Binder edits against the carrier domain of polyketide synthase ATEG_07659

The target was the carrier domain of the highly reducing polyketide synthase ATEG_07659 from Aspergillus terreus.

Target sequence: AAARCVGDAIATKLADIFMVPVDDIDLSKPPSAYGVDSLVAVELRNMLVLQAACDVSIFSILQSASLAALALDVVAKS

Starting minibinder sequence: MSKKDKIIEAFEELKEELPDDFDVVIEEDDNAVALLVLDKEGNNAFILIKIDGDKLEFEASEEFEELAEKVAEKVQ

Backbone model:
């Protein structure tokens, strides 16, 4: 429930940043599969702080094994 | 004092120099430190310094490239 909502928000943000359909974002893949770099990680972190009140670091984002794992980390830290 | 601690100290000094209307956060990892800046209009800026043994590697948004270089020089 909460993790799915966060996962959907992450997928939507990445789709917007990289100008791809949200259906192309596979939550089982790591952020690096979509070209997430330091700048994109900052954008994701700031979105998560503002929308989910989550204190997730850019290092957690960059090092996540998958977008689904990141979503779970966000829920745990919010 | 470790290189990571020196970087954190330098970022704390930078944070004090930034206008009060910026949201400034310092994050750390085992071998890296980041300074993140979000203004009230939603603009983002950052400095990321990674420690690779005796070497420092850095990335920065264009706004902070000179500041990143100054921090790297100060720490070395």
């Amino acid at each position: 429930a909460a993790a799915r909502c966060v996962g959907d928000a992450i997928a939507t943000k990445l789709a917007d940043i990289f100008m791809v359909p949200v259906d192309d974002i596979d939550l089982s893949k790591p952020p690096s599969a979509y070209g997430v770099d330091s700048l994109v990680a900052v954008e994701l972190r700031n979105m998560l702080v503002l929308q989910a009140a989550c204190d997730v670091s850019i290092f957690s984002i960059l090092q996540s094994a998958s977008l689904a794992a990141l979503a779970l980390d966000v829920v745990a830290k919010s | 004092m470790s290189k990571k601690d020196k970087i954190i100290e330098a970022f704390e000094e930078l944070k004090e120099e930034l206008p009060d209307d910026f949201d400034v956060v310092i994050e750390e990892d085992d071998n890296a430190v980041a300074l993140l800046v979000l203004d009230k209009e939603g603009n983002n800026a950052f400095i990321l310094i990674k420690i690779d043994g005796d070497k420092l590697e850095f990335e920065a948004s264009e706004e902070f490239e000179e500041l990143a270089e100054k921090v790297a020089e100060k720490v070395q």

The structures and binding effects described here, however plausible, were computed and not measured.

The first variant applied E27L+N44F+F46Q to the starting design, which served as the template. Binder Glu27, on the first strand, formed a salt bridge with target Arg45, hydrogen-bonded to the Ile58 backbone and lay against Ser57 and Phe59. On the binder's third strand, Asn44 touched target Val42 and hydrogen-bonded to Asn46, while Phe46 covered target Ser38, Leu39 and Val42. The combination was predicted to be severely damaging, and no reliable complex emerged. Removing two hydrogen-bonding side chains while making a hydrophobic contact polar offered several possible causes.

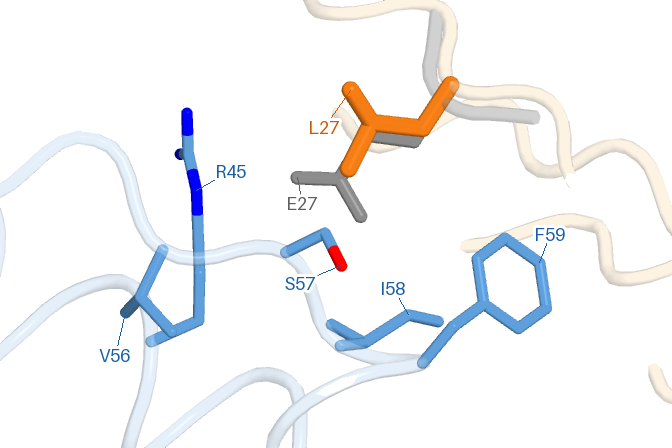
E27L overlaid on the template's pose near target Arg45, Ile58 and Phe59, with the old side chain gray, the new one orange and target residues blue. Here and below, any dashes link polar atoms that lie close in one sampled model; the text goes by what most predictions agree on, which may be fewer bonds.

In E28Q+V33I+L36N, binder Glu28 and Val33 had only grazed target Phe59, whereas Leu36, on the second strand, had packed against target Arg45 and Ile58. These edits were predicted to be damaging. Gln28 and Ile33 remained peripheral, and Asn36 merely brushed target Val42, Arg45 and Ile58. The Arg45 salt bridge passed from binder Glu27 to Asp23, Glu27 gained a hydrogen bond to target Ser57, and binder Asn44 lost its bond to target Asn46. Replacing leucine's hydrophobic surface with an amide seemed the likeliest cost.

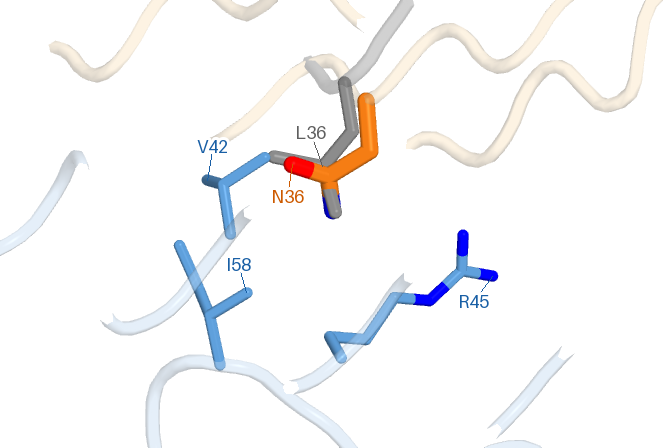
L36N beside target Val42, Arg45 and Ile58.

E27Q+F46L changed binder Glu27, the partner of target Arg45 and the Ile58 backbone, and binder Phe46, which lay over target Ser38, Leu39 and Val42. The pair was predicted to be advantageous and became the template. Gln27 gave up the salt bridge but hydrogen-bonded to the backbone of both Val56 and Ile58, still resting on Ser57 and Phe59. Leu46 kept the phenylalanine's partners. An amide can donate as well as accept hydrogen bonds, which may have suited this stretch of target backbone better than a carboxylate, though neither edit was tested alone.

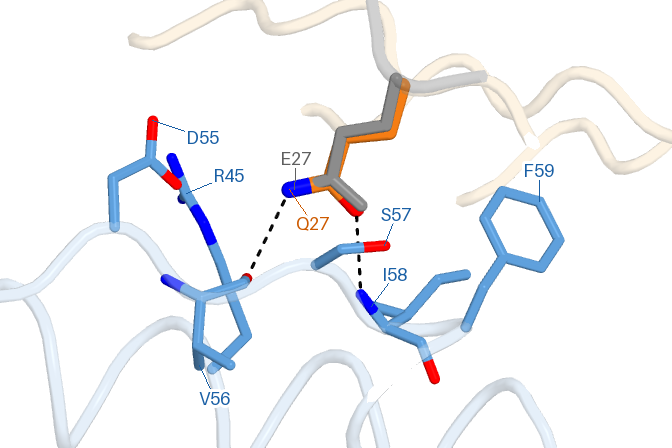
E27Q with target Arg45, Val56, Ser57, Ile58 and Phe59.

V33E+L36F altered the binder's second strand, where Val33 skimmed target Phe59 and Leu36 rested on target Ile58. The predicted effect was strongly damaging, with no trustworthy pose. A rigid ring may have been too bulky for the leucine's space, or the new charge may have disturbed the binder's sheet.

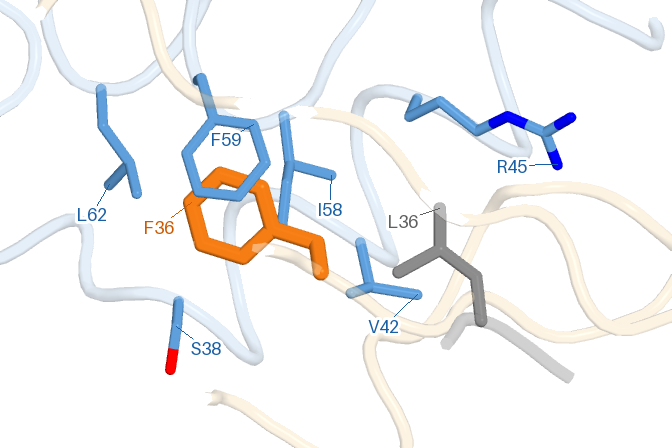
L36F superimposed on the template's pose near target Val42, Arg45, Ile58 and Phe59.

Next came Q27H+E59F. Binder Gln27 held the target backbone at Val56 and Ile58, and binder Glu59, on the fourth strand, hydrogen-bonded to target Ser38. This variant was predicted to be very damaging and could not be placed with confidence. Histidine probably could not reproduce glutamine's bonding geometry, and a phenylalanine side chain cannot form an ordinary hydrogen bond with serine. Either loss might have sufficed.

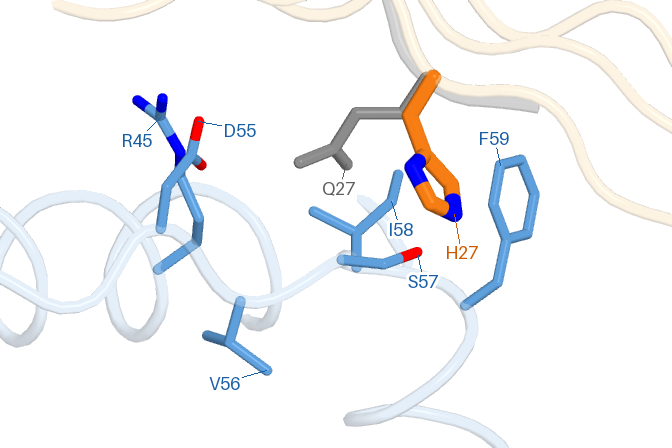
Q27H laid over the template's pose beside target Val56, Ser57, Ile58 and Phe59.

D29L+L38W replaced binder Asp29, which sat against target Phe59 and hydrogen-bonded to Gln63, and binder Leu38, by now only in light contact with target Asn46. Modelling predicted a heavily damaging effect and left the binding mode unresolved. Leucine could not keep the bond to Gln63, and tryptophan may have crowded the edge of the interface.

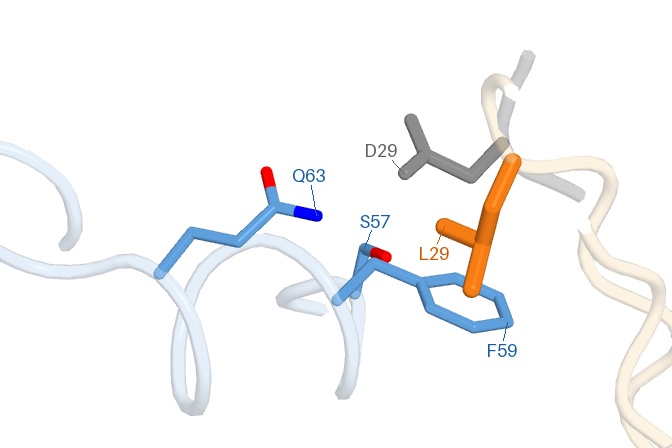
D29L overlaid on the template's pose with target Ser57, Phe59 and Gln63.

A32G+L46M+E59I involved binder Ala32, which touched target Phe59, binder Leu46, which covered target Ser38, Leu39 and Val42, and binder Glu59, bonded to that same serine. Together they were predicted to be severely damaging, yielding no dependable complex. Glycine removed a methyl group and added backbone flexibility, methionine brought a more mobile side chain, and isoleucine offered no hydrogen bond. Their shares of the damage could not be separated.

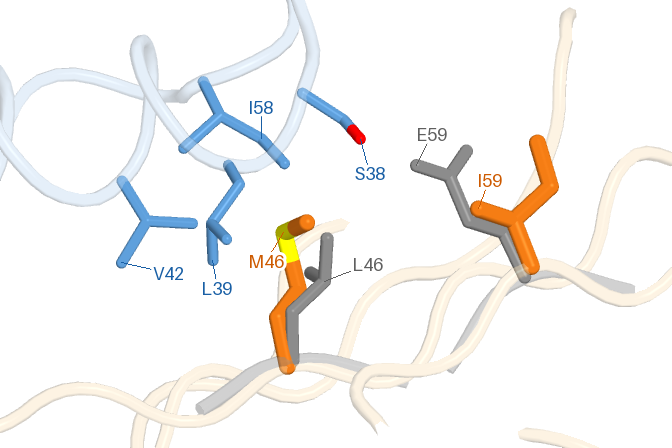
L46M and E59I on the template's pose near target Ser38, Leu39, Val42 and Ile58.

In E28P+L48E, both original binder residues bordered target Phe59, Glu28 loosely and Leu48 closely from the third strand. The prediction was again strongly damaging, without a credible pose. Proline lacks the backbone NH used in strand pairing, and glutamate would have put a charge where leucine had met the aromatic ring, so both fold and interface may have suffered.

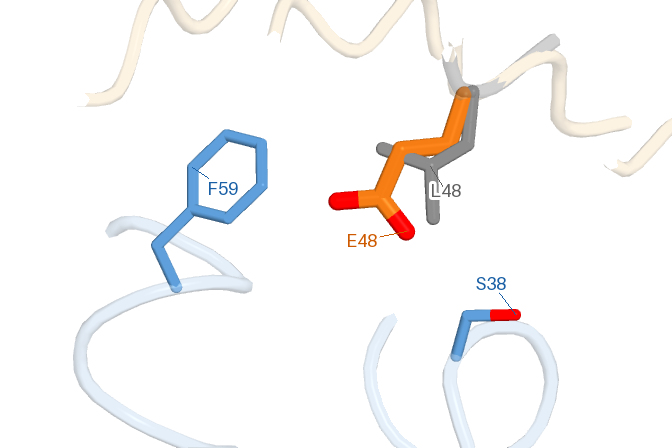
L48E superimposed on the template's pose beside target Ser38 and Phe59.

D29I+L48I+E59D changed binder Asp29 and Leu48, both against target Phe59, along with binder Glu59. The two acids had hydrogen-bonded to target Gln63 and Ser38, respectively. The set was predicted to be highly damaging, and its placement on the target was uncertain. Isoleucine could not bond to Gln63, and aspartate, one carbon shorter than glutamate, may have fallen short of Ser38.

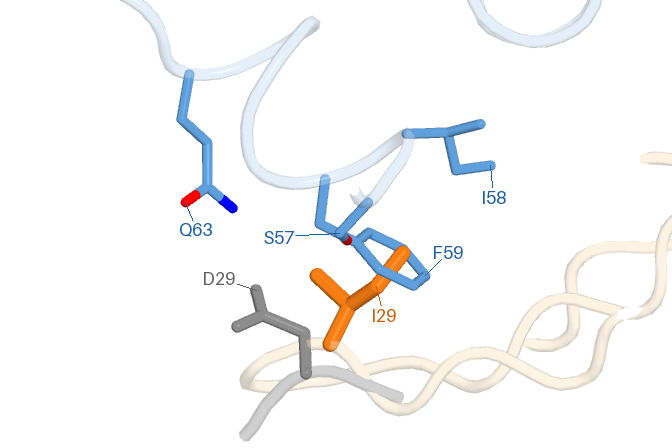
D29I laid over the template's pose with target Ser57, Ile58, Phe59 and Gln63.

D23Y+Q27Y put aromatic rings on the binder's first strand, where Asp23 formed the template's salt bridge with target Arg45 and Gln27 bonded to the Val56 and Ile58 backbone. A severely damaging effect was predicted, with no convincing docking. The charge pair was necessarily removed, and tyrosine was probably ill-shaped to replace the glutamine's amide.

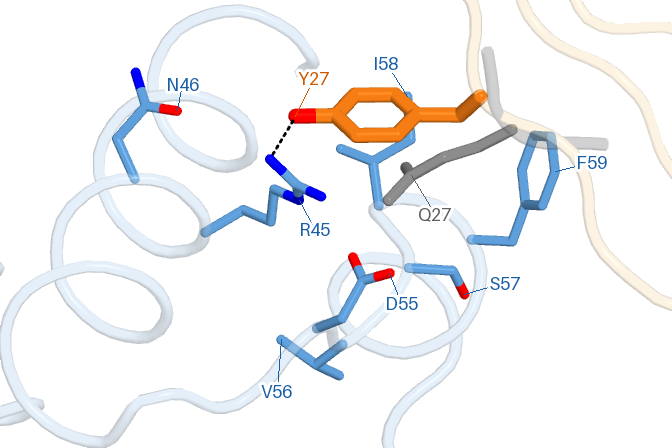
Q27Y near target Arg45, Val56, Ser57, Ile58 and Phe59.

L38P+L46I exchanged binder Leu38, at the fringe near target Asn46, and binder Leu46, over target Ser38, Leu39 and Val42. The variant was predicted to be damaging. Pro38 still brushed Asn46, while Ile46 kept Leu39 and Val42 but no longer packed against Ser38. Isoleucine's branching near the backbone may have fitted less well, and proline may have strained the second strand.

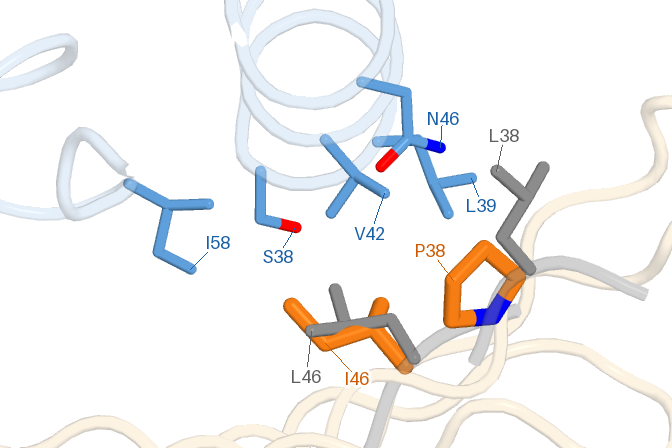
L46I and L38P with target Ser38, Leu39, Val42 and Asn46.

N44K+L46F replaced binder Asn44, which touched target Val42 and hydrogen-bonded to Asn46, and returned binder Leu46, over target Ser38, Leu39 and Val42, to phenylalanine. This too was predicted to be damaging. Lys44 stretched along target Val42, Glu43 and Asn46 without the hydrogen bond, and Phe46 had the same partners as leucine. The lost bond was a plausible cause, although the result also fitted a preference for leucine at binder position 46.

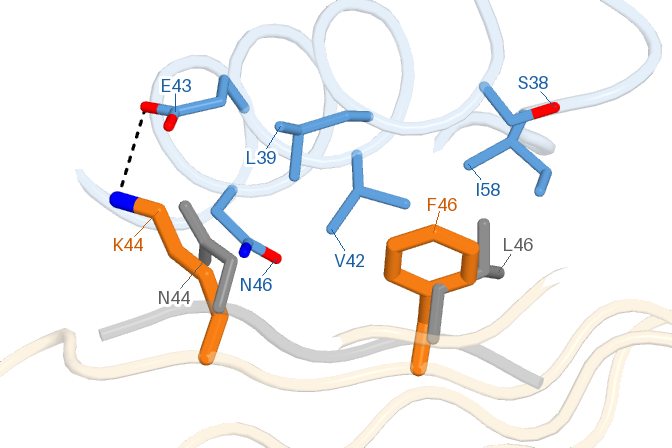
L46F and N44K beside target Ser38, Leu39, Val42, Glu43 and Asn46.

D23V+Q27N returned to binder Asp23, paired with target Arg45, and binder Gln27, bonded to the target backbone. The edits were predicted to be very damaging, and no pose could be trusted. Asparagine kept the amide but may have lacked the reach. Since valine also removed the salt bridge, side-chain length was not established as the cause.

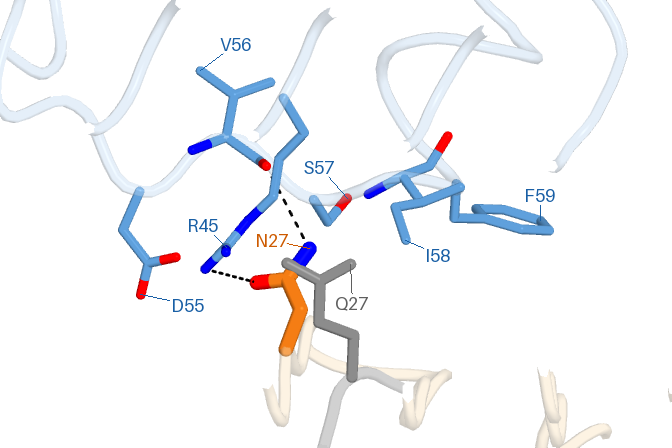
Q27N near target Arg45, Val56, Ser57 and Ile58.

E9A+L38Q combined an edit at binder Glu9, on the first helix and without lasting target contact, with one at binder Leu38, which grazed target Asn46. Predicted to be advantageous, this variant became the template. Ala9 stayed clear of the target, and Gln38 touched Asn46 just as lightly, so the contacts did not explain the gain. A polar residue may have suited this edge, or alanine may have steadied the helix.

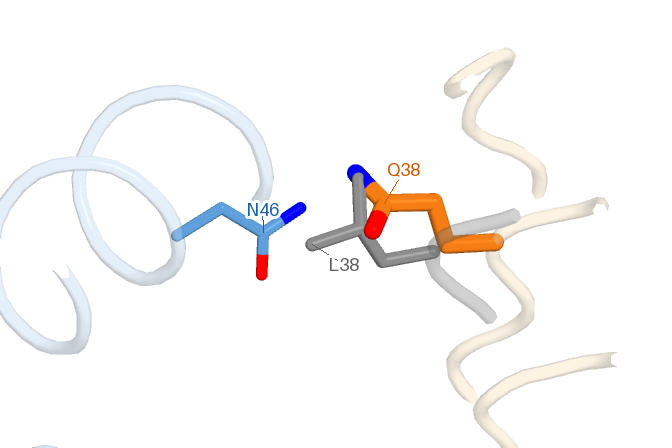
L38Q beside target Asn46.

K6R+L48I changed binder Lys6, a first-helix residue with no steady target partner, and binder Leu48, against target Phe59. The pair was predicted to be tolerated, with essentially no change, and was not kept. Arg6 stayed out of the interface, while Ile48 met both target Ile58 and Phe59. Either branched hydrophobic residue apparently served here, suggesting that the earlier damage from D29I+L48I+E59D came mainly from its other edits.

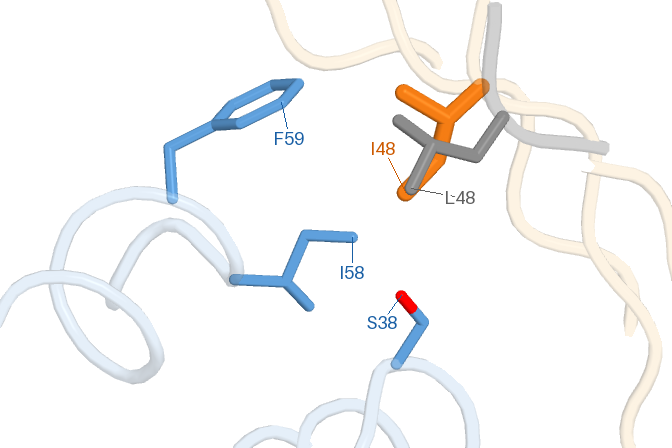
L48I with target Ser38, Ile58 and Phe59.

L48I+E69R repeated the edit at binder Leu48, the neighbor of target Phe59, and reversed the charge of binder Glu69, on the second helix and outside the interface. The predicted effect was neutral, and the template stayed. Ile48 again reached target Ile58 and Phe59, and Arg69 found no steady partner. Touching an additional residue did not appear to bring a benefit in itself.

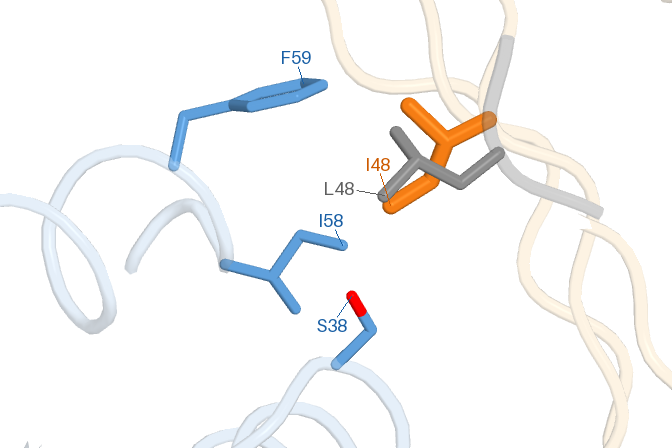
L48I near target Ser38, Ile58 and Phe59.

In K6R+S61T+A72V, binder Lys6 and Ala72 were helix residues without stable target contacts, and Ser61, in a binder loop, just reached target Leu39. The combination was predicted to be advantageous and was adopted as the template. Thr61 packed against Leu39, which binder Leu46 ceased to do, while Arg6 and Val72 remained outside the interface. Threonine's extra methyl group plausibly suited the leucine. K6R had already appeared in a neutral variant, but a contribution from Val72 through the binder's fold could not be excluded.

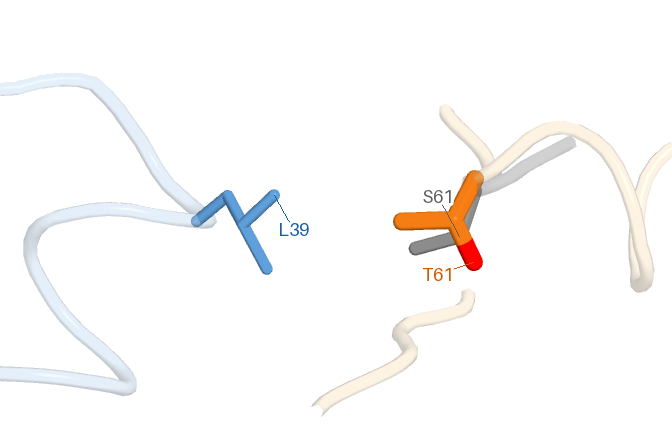
S61T beside target Leu39.

E66R+K70R altered binder Glu66 and Lys70, second-helix residues that made no lasting contact with the target. The edits were predicted to be tolerated, with no appreciable effect, and were not carried forward. Neither arginine engaged the target, which probably explained why the added positive charge mattered so little.

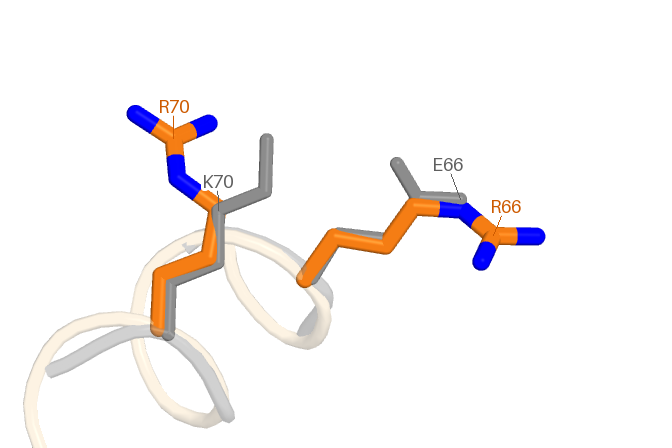
E66R and K70R, with no target residue close enough to be drawn.

The best design overall therefore carried K6R+E9A+E27Q+L38Q+F46L+S61T+A72V. It was predicted to be far better than the start, with a confidently modelled interface.

Final sequence: MSKKDRIIAAFEELKEELPDDFDVVIQEDDNAVALLVQDKEGNNALILIKIDGDKLEFEATEEFEELAEKVVEKVQ

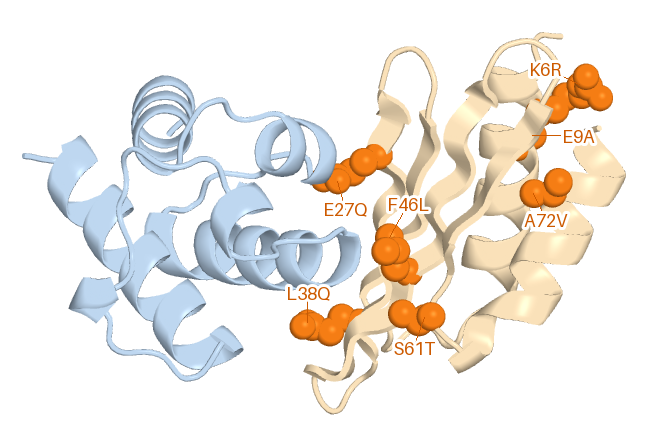
The final complex, with the target pale blue, the binder pale orange and side chains that differ from the start as orange spheres.

The predictions favored a binder sheet with small or medium hydrophobic side chains facing the target. Binder Ala32, Ala34 and Leu48 met target Phe59, with isoleucine an acceptable alternative at position 48, and Ala34 and Leu36 covered target Ile58. Leu36 also reached target Val42, while binder Leu46 rested on target Ser38 and binder Thr61 on target Leu39.

Around this patch, the models favored polar side chains of suitable reach: binder Gln27 for the target backbone at Val56 and Ile58, binder Asp29 for target Gln63, binder Asn44 for target Asn46, and binder Glu59 for target Ser38. Glutamine also suited the peripheral binder position 38, whereas the salt bridge to target Arg45 was not a feature of the final interface. Because edits always came in groups, single-position preferences remained inferences. The predictions nevertheless argued against replacing these hydrogen-bonding residues with hydrophobic or shorter ones, putting polar or charged groups at binder positions 36, 46 and 48, and introducing bulky rings, proline or glycine into the contacting strands.